User: The target is a CoA-binding domain-containing protein from Actinomycetes: MTATDDLIERILRDYDTITVVGASVDPAKAAHDVPAYMQHRGWRIIPVNPHADEILGEPVYRTLADVPEQVGLVDVFRPAEFTPDIARQAVAAGATALWLQLGIRSAEAREIAESAGLLYVEDRCLIIEQRRTQISRRSA

The starting binder is a nanobody, numbered sequentially along its chain: QLQLVESGGGLVQAGGSMRLSCAASGTIDEFITGWHRQAPGKQRELVAKILLDYTLEDDSVKGRFTISRDNTKNTVYLQMNSLKVEDTAVYYCAAREFSSDEFAYWGQGTQVTVSS

Folding the sequences together gives this model.
């Protein structure tokens, strides 16, 4: 059990809502299926996407700044080169955790998030970690 | 390299039932698996998929088709009830990894024909 594994368990236990930057309407995409699975396990999803009006039955916001409630956990499905700016946006929105999905790593995004006191995970898949930990949110 | 082989297709009367099976050559534990179909003159469309214990069926088949899997047999099933003539198509089993954006593994397809 690593320090990163302990951090992941803390995030899954402590956050009941996931704000997803780069969420997708396309059910063939990981950016759809990962949030869909987490929703199935009881997490509330706030999708952020530049075009869609609805994803997974939820209203979609254009940017993190447009989310009309406190942002806690930000989950990112964007290429690594965009992630430092997304980290800055997450900090500005008052987020407390930043998670880059599997295959997405950024030393700059990590520095931005951790310097602002955010919990930070990169290169990990929420589905894989939920399966490993068996942490679920209670169904409504 | 994951290989998928469909079986169970054939001719069935409208209102009838049929179960399709998809045997995988290895473990499917870490895959999203599903069924697509292609009717004559139409594009291939997702019918149902299963991701661990989460399932999604297309609205056109919801309530009539049920996807399931048996990880000990590395097999995915599609139970089709209350079949309609418009369900006539070639049905394909497909799989993709959790982090992948595309179904990369496909079976050869099995024909389902619903007669009135």
């Amino acid at each position: 059990m690593t320090a990163t594994d302990d951090l992941i368990e803390r995030i899954l236990r402590d956050y009941d809502t996931i704000t997803v930057v780069g969420a997708s309407v396309d059910p063939a995409k990981a950016a759809h299926d990962v949030p869909a699975y987490m929703q199935h396990r009881g997490w509330r999803i706030i999708p952020v996407n530049p075009h869609a009006d609805e994803i997974l039955g939820e209203p979609v916001y254009r940017t993190l700044a447009d989310v009309p409630e406190q942002v806690g956990l930000v989950d990112v499905f964007r290429p690594a080169e965009f992630t430092p700016d997304i980290a800055r946006q997450a900090v500005a929105a008052g987020a407390t955790a930043l998670w880059l999905q599997l295959g997405i790593r950024s030393a700059e995004a990590r520095e931005i998030a951790e310097s602002a006191g955010l919990l930070y995970v990169e290169d990990r898949c929420l589905i894989i970690e939920q399966r490993r930990t068996q942490i679920s949110r209670r169904s409504a | 390299q994951l290989q998928l082989v469909e079986s169970g297709g054939g001719l069935v009367q409208a209102g009838g039932s049929m179960r399709l099976s998809c045997a995988a050559s290895g473990t499917i534990d870490e895959f999203i698996t599903g069924w697509h179909r292609q009717a004559p003159g139409k594009q291939r469309e997702l019918v149902a998929k299963i991701l661990l214990d989460y399932t999604l069926e297309d609205d056109s088949v919801k309530g009539r088709f049920t996807i399931s899997r048996d990880n000990t047999k590395n097999t995915v099933y599609l139970q089709m009830n209350s079949l309609k003539v418009e369900d006539t198509a070639v049905y394909y089993c497909a799989a993709r990894e959790f982090s992948s954006d595309e179904f990369a593994y496909w079976g050869q397809g099995t024909q389902v024909t619903v007669s009135s």

Reply: All structures and binding outcomes discussed here are computed rather than measured.

User: If the binder carries Ile32Tyr in CDR1, does its predicted binding get stronger?

Reply: No, it is predicted to weaken instead, so the start remains the running best. Ile32 rests against target Asp33. Tyrosine keeps that contact, hydrogen-bonds to the Asp33 backbone and reaches target Ile127, while binder Phe98 meets target Arg131. These added contacts don't explain the decline, though the ring may be too bulky here.

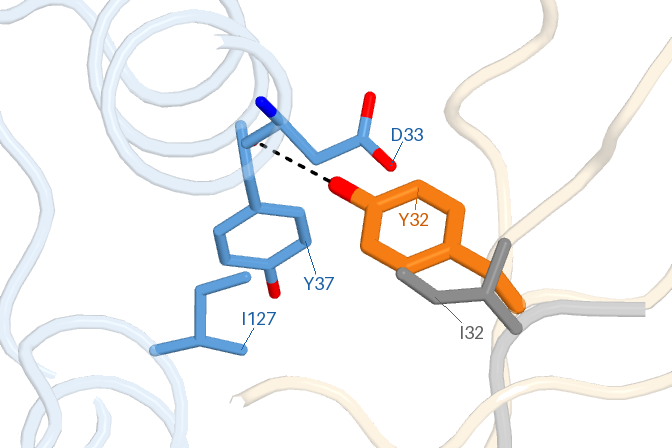
Ile32Tyr near target Asp33, Tyr37 and Ile127, with the old side chain gray, the new one orange and target residues blue. Each close-up shows one of several predicted models, with close polar atoms joined by dashes; only those that persist from model to model count as bonds in the text.

User: How would you tag Leu51Ile in CDR2: better, worse or tie?

Reply: Better in the predictions, and it becomes the running best. Both side chains lie against target Asp33, Tyr37 and Ile127. With the partners unchanged, one inference is that isoleucine, which branches closer to the backbone, fits this helical surface more snugly.

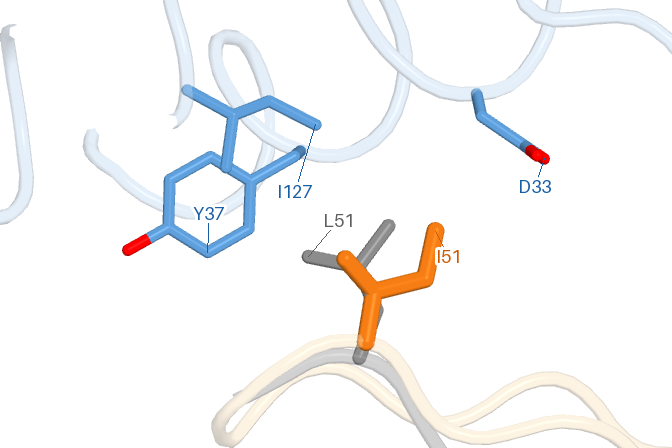
Leu51Ile beside target Asp33, Tyr37 and Ile127.

User: Does Ile51His weaken or strengthen binding?

Reply: It greatly weakens predicted binding, so Ile51 stays. The mutant has no reliable placement on the target, leaving no new contacts to inspect. A polar ring is probably a poor substitute for an aliphatic side chain against target Tyr37 and Ile127.

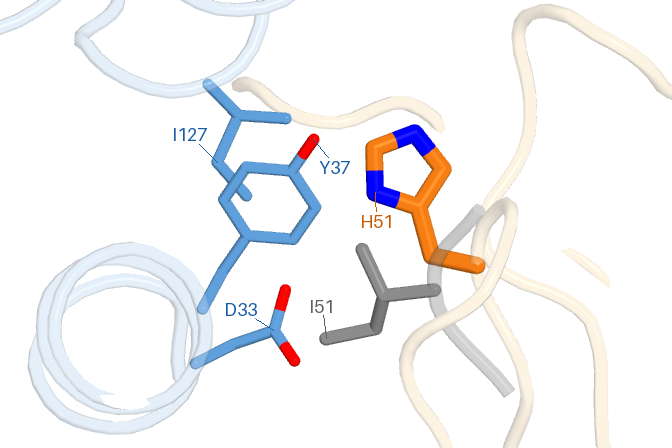
Ile51His with target Asp33, Tyr37 and Ile127.

User: If CDR2 carries both Ile51Leu and Leu56Asp, does binding get stronger?

Reply: No, it is expected to stay about the same, and neither mutation is kept. Leu51 touches target Tyr37 and Ile127 but loses Asp33. Binder Leu56 only grazes target Pro27 and His32, and aspartate there finds no lasting partner. Since leucine at 51 otherwise trails isoleucine, Asp56 may compensate, but the contacts don't show how.

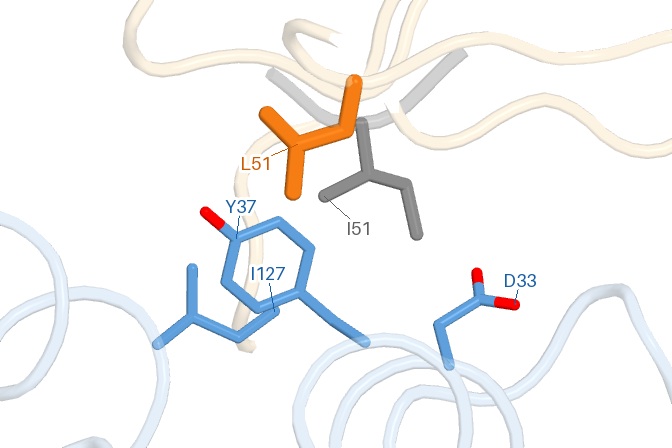
Ile51Leu against target Asp33, Tyr37 and Ile127.

User: Better, worse or tie for Ile32Phe with Asp53His?

Reply: Far worse, as computed, so the running best stands. In it, binder Ile32 touches target Asp33, while Asp53 in CDR2 hydrogen-bonds to target His40 and forms a salt bridge with Arg41. The mutant yields no trustworthy bound structure. Crowding at 32 or the lost charge at 53 could be responsible, and this pair cannot separate them.

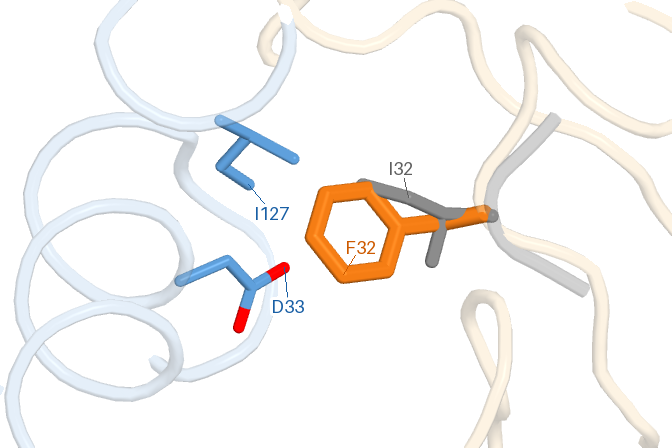
Ile32Phe near target Asp33 and Ile127.

User: Does Asp101Trp in CDR3 weaken or strengthen binding?

Reply: Neither; predicted binding is steady, and Asp101 stays. The aspartate leans on target Lys29 and hydrogen-bonds to the backbone of Ala30. Tryptophan bonds to Ala30 backbone to backbone and trades Lys29 for target Phe77 and Ile104. The new hydrophobic contacts may simply balance what is given up.

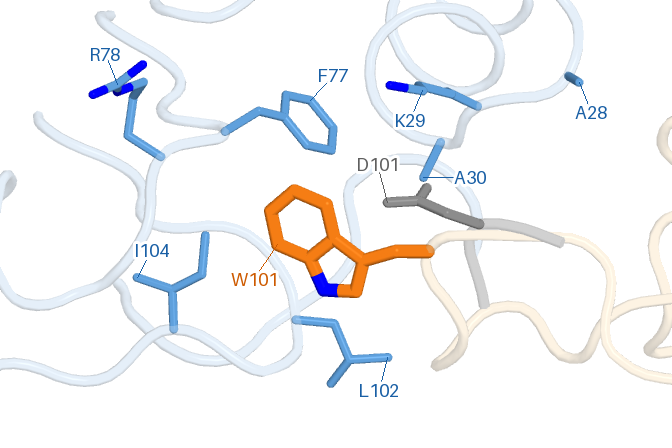
Asp101Trp among target residues including Lys29, Ala30, Phe77 and Ile104.

User: With Lys49Leu and Ile51His together in CDR2, does binding get stronger?

Reply: No, it is predicted to weaken sharply, and both are dropped. Binder Lys49 normally hydrogen-bonds to the backbone of target Pro27 and pairs with the charge of Asp33, which binder Ile51 also touches. Leucine can make neither polar interaction, and the mutant cannot be placed with confidence. His51 alone already has that effect, so the cost of Leu49 is unknown.

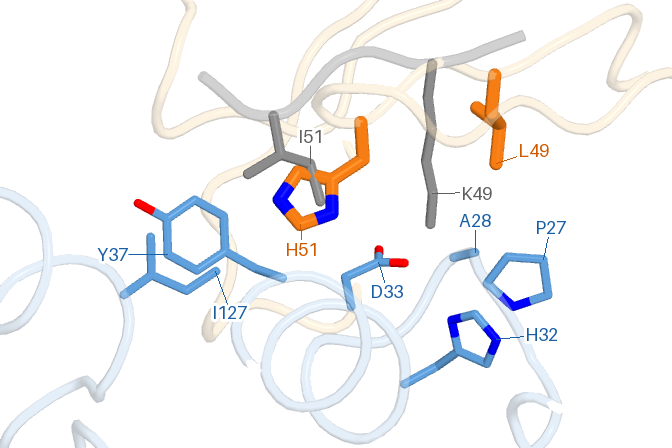
Lys49Leu and Ile51His with target Pro27, His32, Asp33, Tyr37 and Ile127.

User: Which tag fits Glu30Asp in CDR1: better, worse or tie?

Reply: Better by prediction, making it the new running best. Glu30 only brushes target Arg131, whereas aspartate forms a salt bridge with it. The charge is the same, so the shorter side chain presumably holds its carboxylate in a more useful place. Binder Phe98 also gains contact with target Cys125.

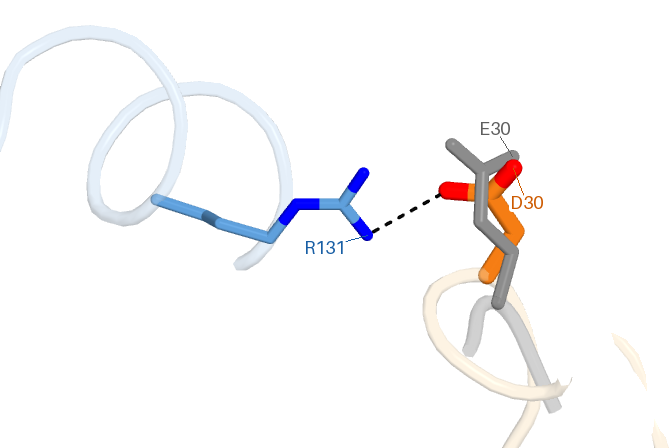
Glu30Asp beside target Arg131.

User: Does Ile32Val with Phe103Tyr weaken or strengthen binding?

Reply: It strengthens modelled binding, and both mutations join the running best. The smaller valine only skims target Asp33, where isoleucine sits against it, and nearby binder Asp29 gains a salt bridge to target Arg131. Position 103 in CDR3 has no persistent target contact with either ring. Less bulk at 32 may let CDR1 settle, but neither mutation can be credited alone.

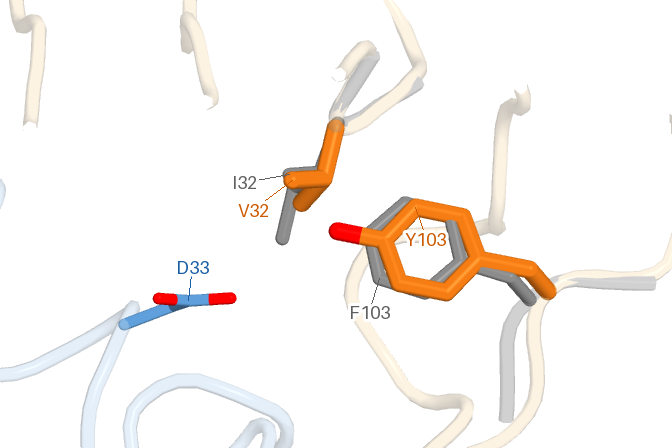
Ile32Val and Phe103Tyr, shown with target Asp33.

User: If the binder carries Val32Lys, does binding get stronger?

Reply: No, it is predicted to become much weaker, so Val32 stays. Lysine turns a glancing contact with target Asp33 into a salt bridge, but binder Asp29 loses target Arg131 and binder Ile51 loses target Tyr37. Accommodating the long, charged chain seems to disturb its neighbours more than the bridge repays.

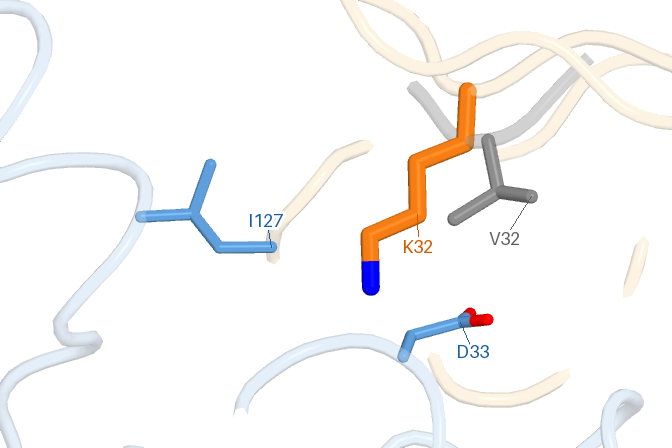
Val32Lys near target Asp33 and Ile127.

User: Is Ser99Phe in CDR3 better, worse or a tie?

Reply: A predicted tie, leaving the running best unchanged. Serine and phenylalanine both touch target Leu102, while the mutant loses the contact between binder Phe98 and target Cys125. The extra hydrophobic surface apparently brings no net benefit.

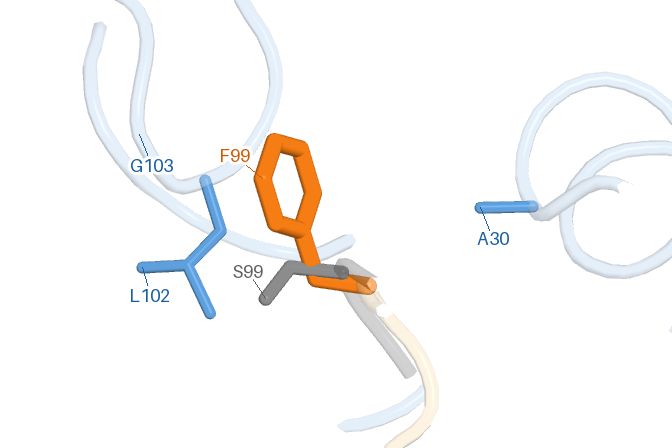
Ser99Phe with target Ala30, Leu102 and Gly103.

User: Does the binder mutation Glu102Ile weaken or strengthen binding?

Reply: Neither; computed binding holds steady, and the glutamate stays. Neither side chain at this CDR3 position engages the target consistently, which probably explains why removing the charge matters so little.

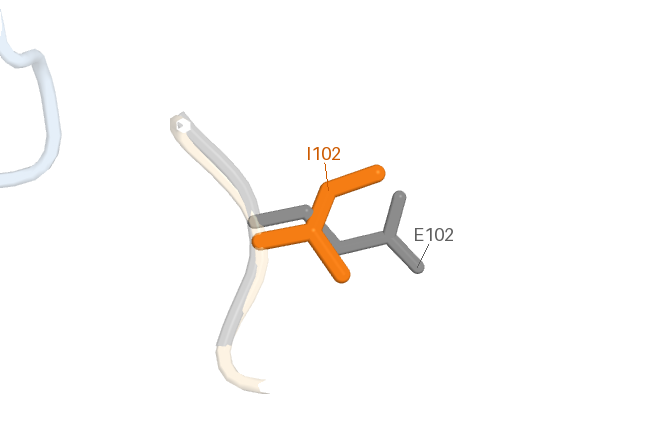
Glu102Ile, with no target residue close enough to be drawn.

User: If the running best now carries Ile51Leu alone, does binding get stronger?

Reply: No, it is expected to weaken, so Ile51 is retained. Both isomers again meet target Asp33, Tyr37 and Ile127, so the partners don't explain the difference. The same preference in two backgrounds suggests that side-chain shape matters here.

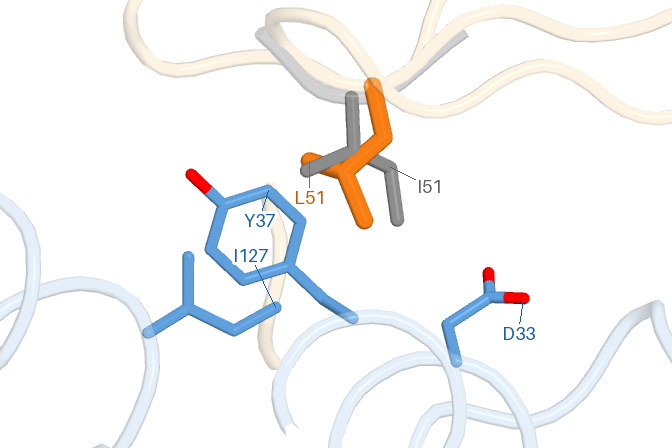
Ile51Leu beside target Asp33, Tyr37 and Ile127.

User: How would you tag Tyr54Asn in CDR2: better, worse or tie?

Reply: Worse by a wide predicted margin, and Tyr54 stays. Its ring spans target Ala36, Tyr37 and His40, while asparagine reaches only His40. Binder Ile51 also loses target Tyr37, and binder Asp29 loses target Arg131. The broad aromatic face likely both covers the helix and steadies the surrounding interface.

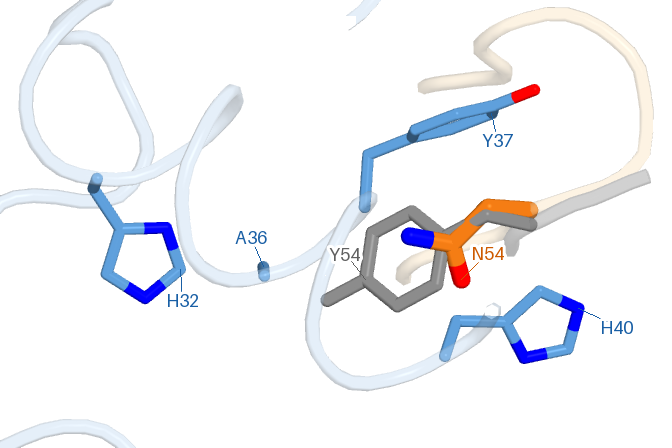
Tyr54Asn with target His32, Ala36, Tyr37 and His40.

User: Does Ile51Arg weaken or strengthen binding?

Reply: It severely weakens predicted binding and is not kept. Isoleucine fits against target Asp33, Tyr37 and Ile127, but with arginine no dependable bound arrangement emerges. Despite the nearby negative charge, this spot appears to favor a compact hydrophobic side chain, consistent with the histidine result.

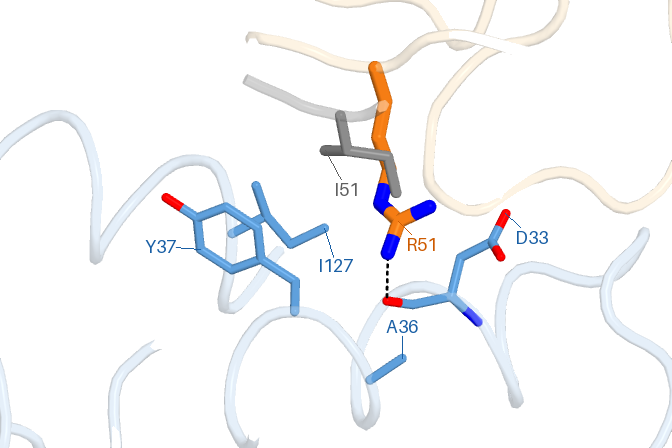
Ile51Arg near target Asp33, Ala36, Tyr37 and Ile127.

User: If the binder carries Ser99Gly, does binding get stronger?

Reply: Yes, it is predicted to get stronger, and this mutant becomes the running best. Glycine gives up target Leu102 and only brushes Ala30. Elsewhere, binder framework residue Leu46 meets target Pro27, binder Lys49 hydrogen-bonds to target His32, and binder Arg96 bonds to the Pro27 backbone. Since bulky phenylalanine ties with serine, glycine's backbone freedom is a likelier explanation than size alone.

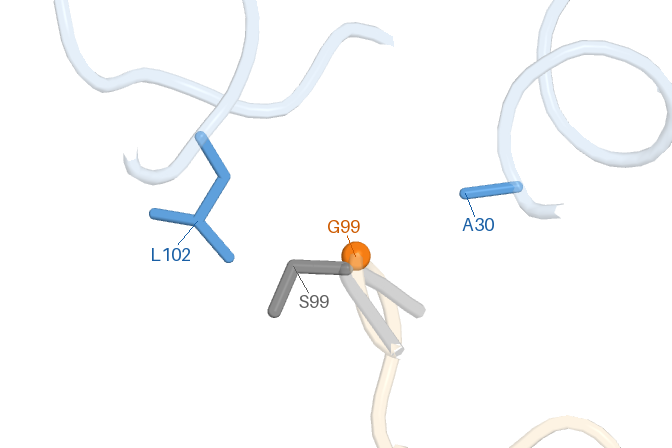
Ser99Gly with target Ala30 and Leu102.

User: Which design is best overall?

Reply: The one carrying Glu30Asp, Ile32Val, Leu51Ile, Ser99Gly and Phe103Tyr. It is predicted to bind far better than the start, with a confidently modelled interface.

Its sequence is: QLQLVESGGGLVQAGGSMRLSCAASGTIDDFVTGWHRQAPGKQRELVAKIILDYTLEDDSVKGRFTISRDNTKNTVYLQMNSLKVEDTAVYYCAAREFGSDEYAYWGQGTQVTVSS

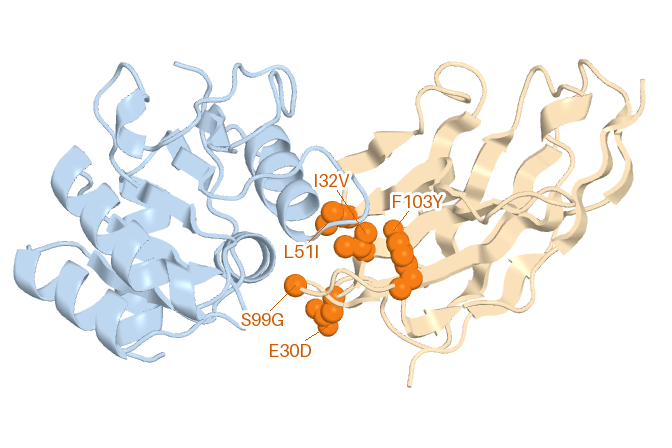
The whole final complex, with the target pale blue, the binder pale orange and side chains that differ from the start as orange spheres.

User: What does this target want from a binder?

Reply: The predictions favor a hydrophobic core against the target's helices: isoleucine at binder position 51 against Tyr37 and Ile127, and tyrosine at 54 across Ala36, Tyr37 and His40. Binder Leu52 and Phe98 extend that surface, though no mutant tests them.

Around the core, the models favor complementary charges. Binder Lys49 and Arg96 pair with target Asp33, binder Asp53 with target Arg41, and binder Asp30 with target Arg131. Of these binder positions, only 30 is varied alone, and there aspartate beats glutamate. Glycine is favored at 99, as is valine at 32 together with tyrosine at 103, while the substitutions at 101 and 102 make little difference.

The predictions argue against histidine, arginine or even leucine at 51, asparagine at 54, and tyrosine or lysine at 32, where even a new hydrogen bond or salt bridge comes with weaker expected binding.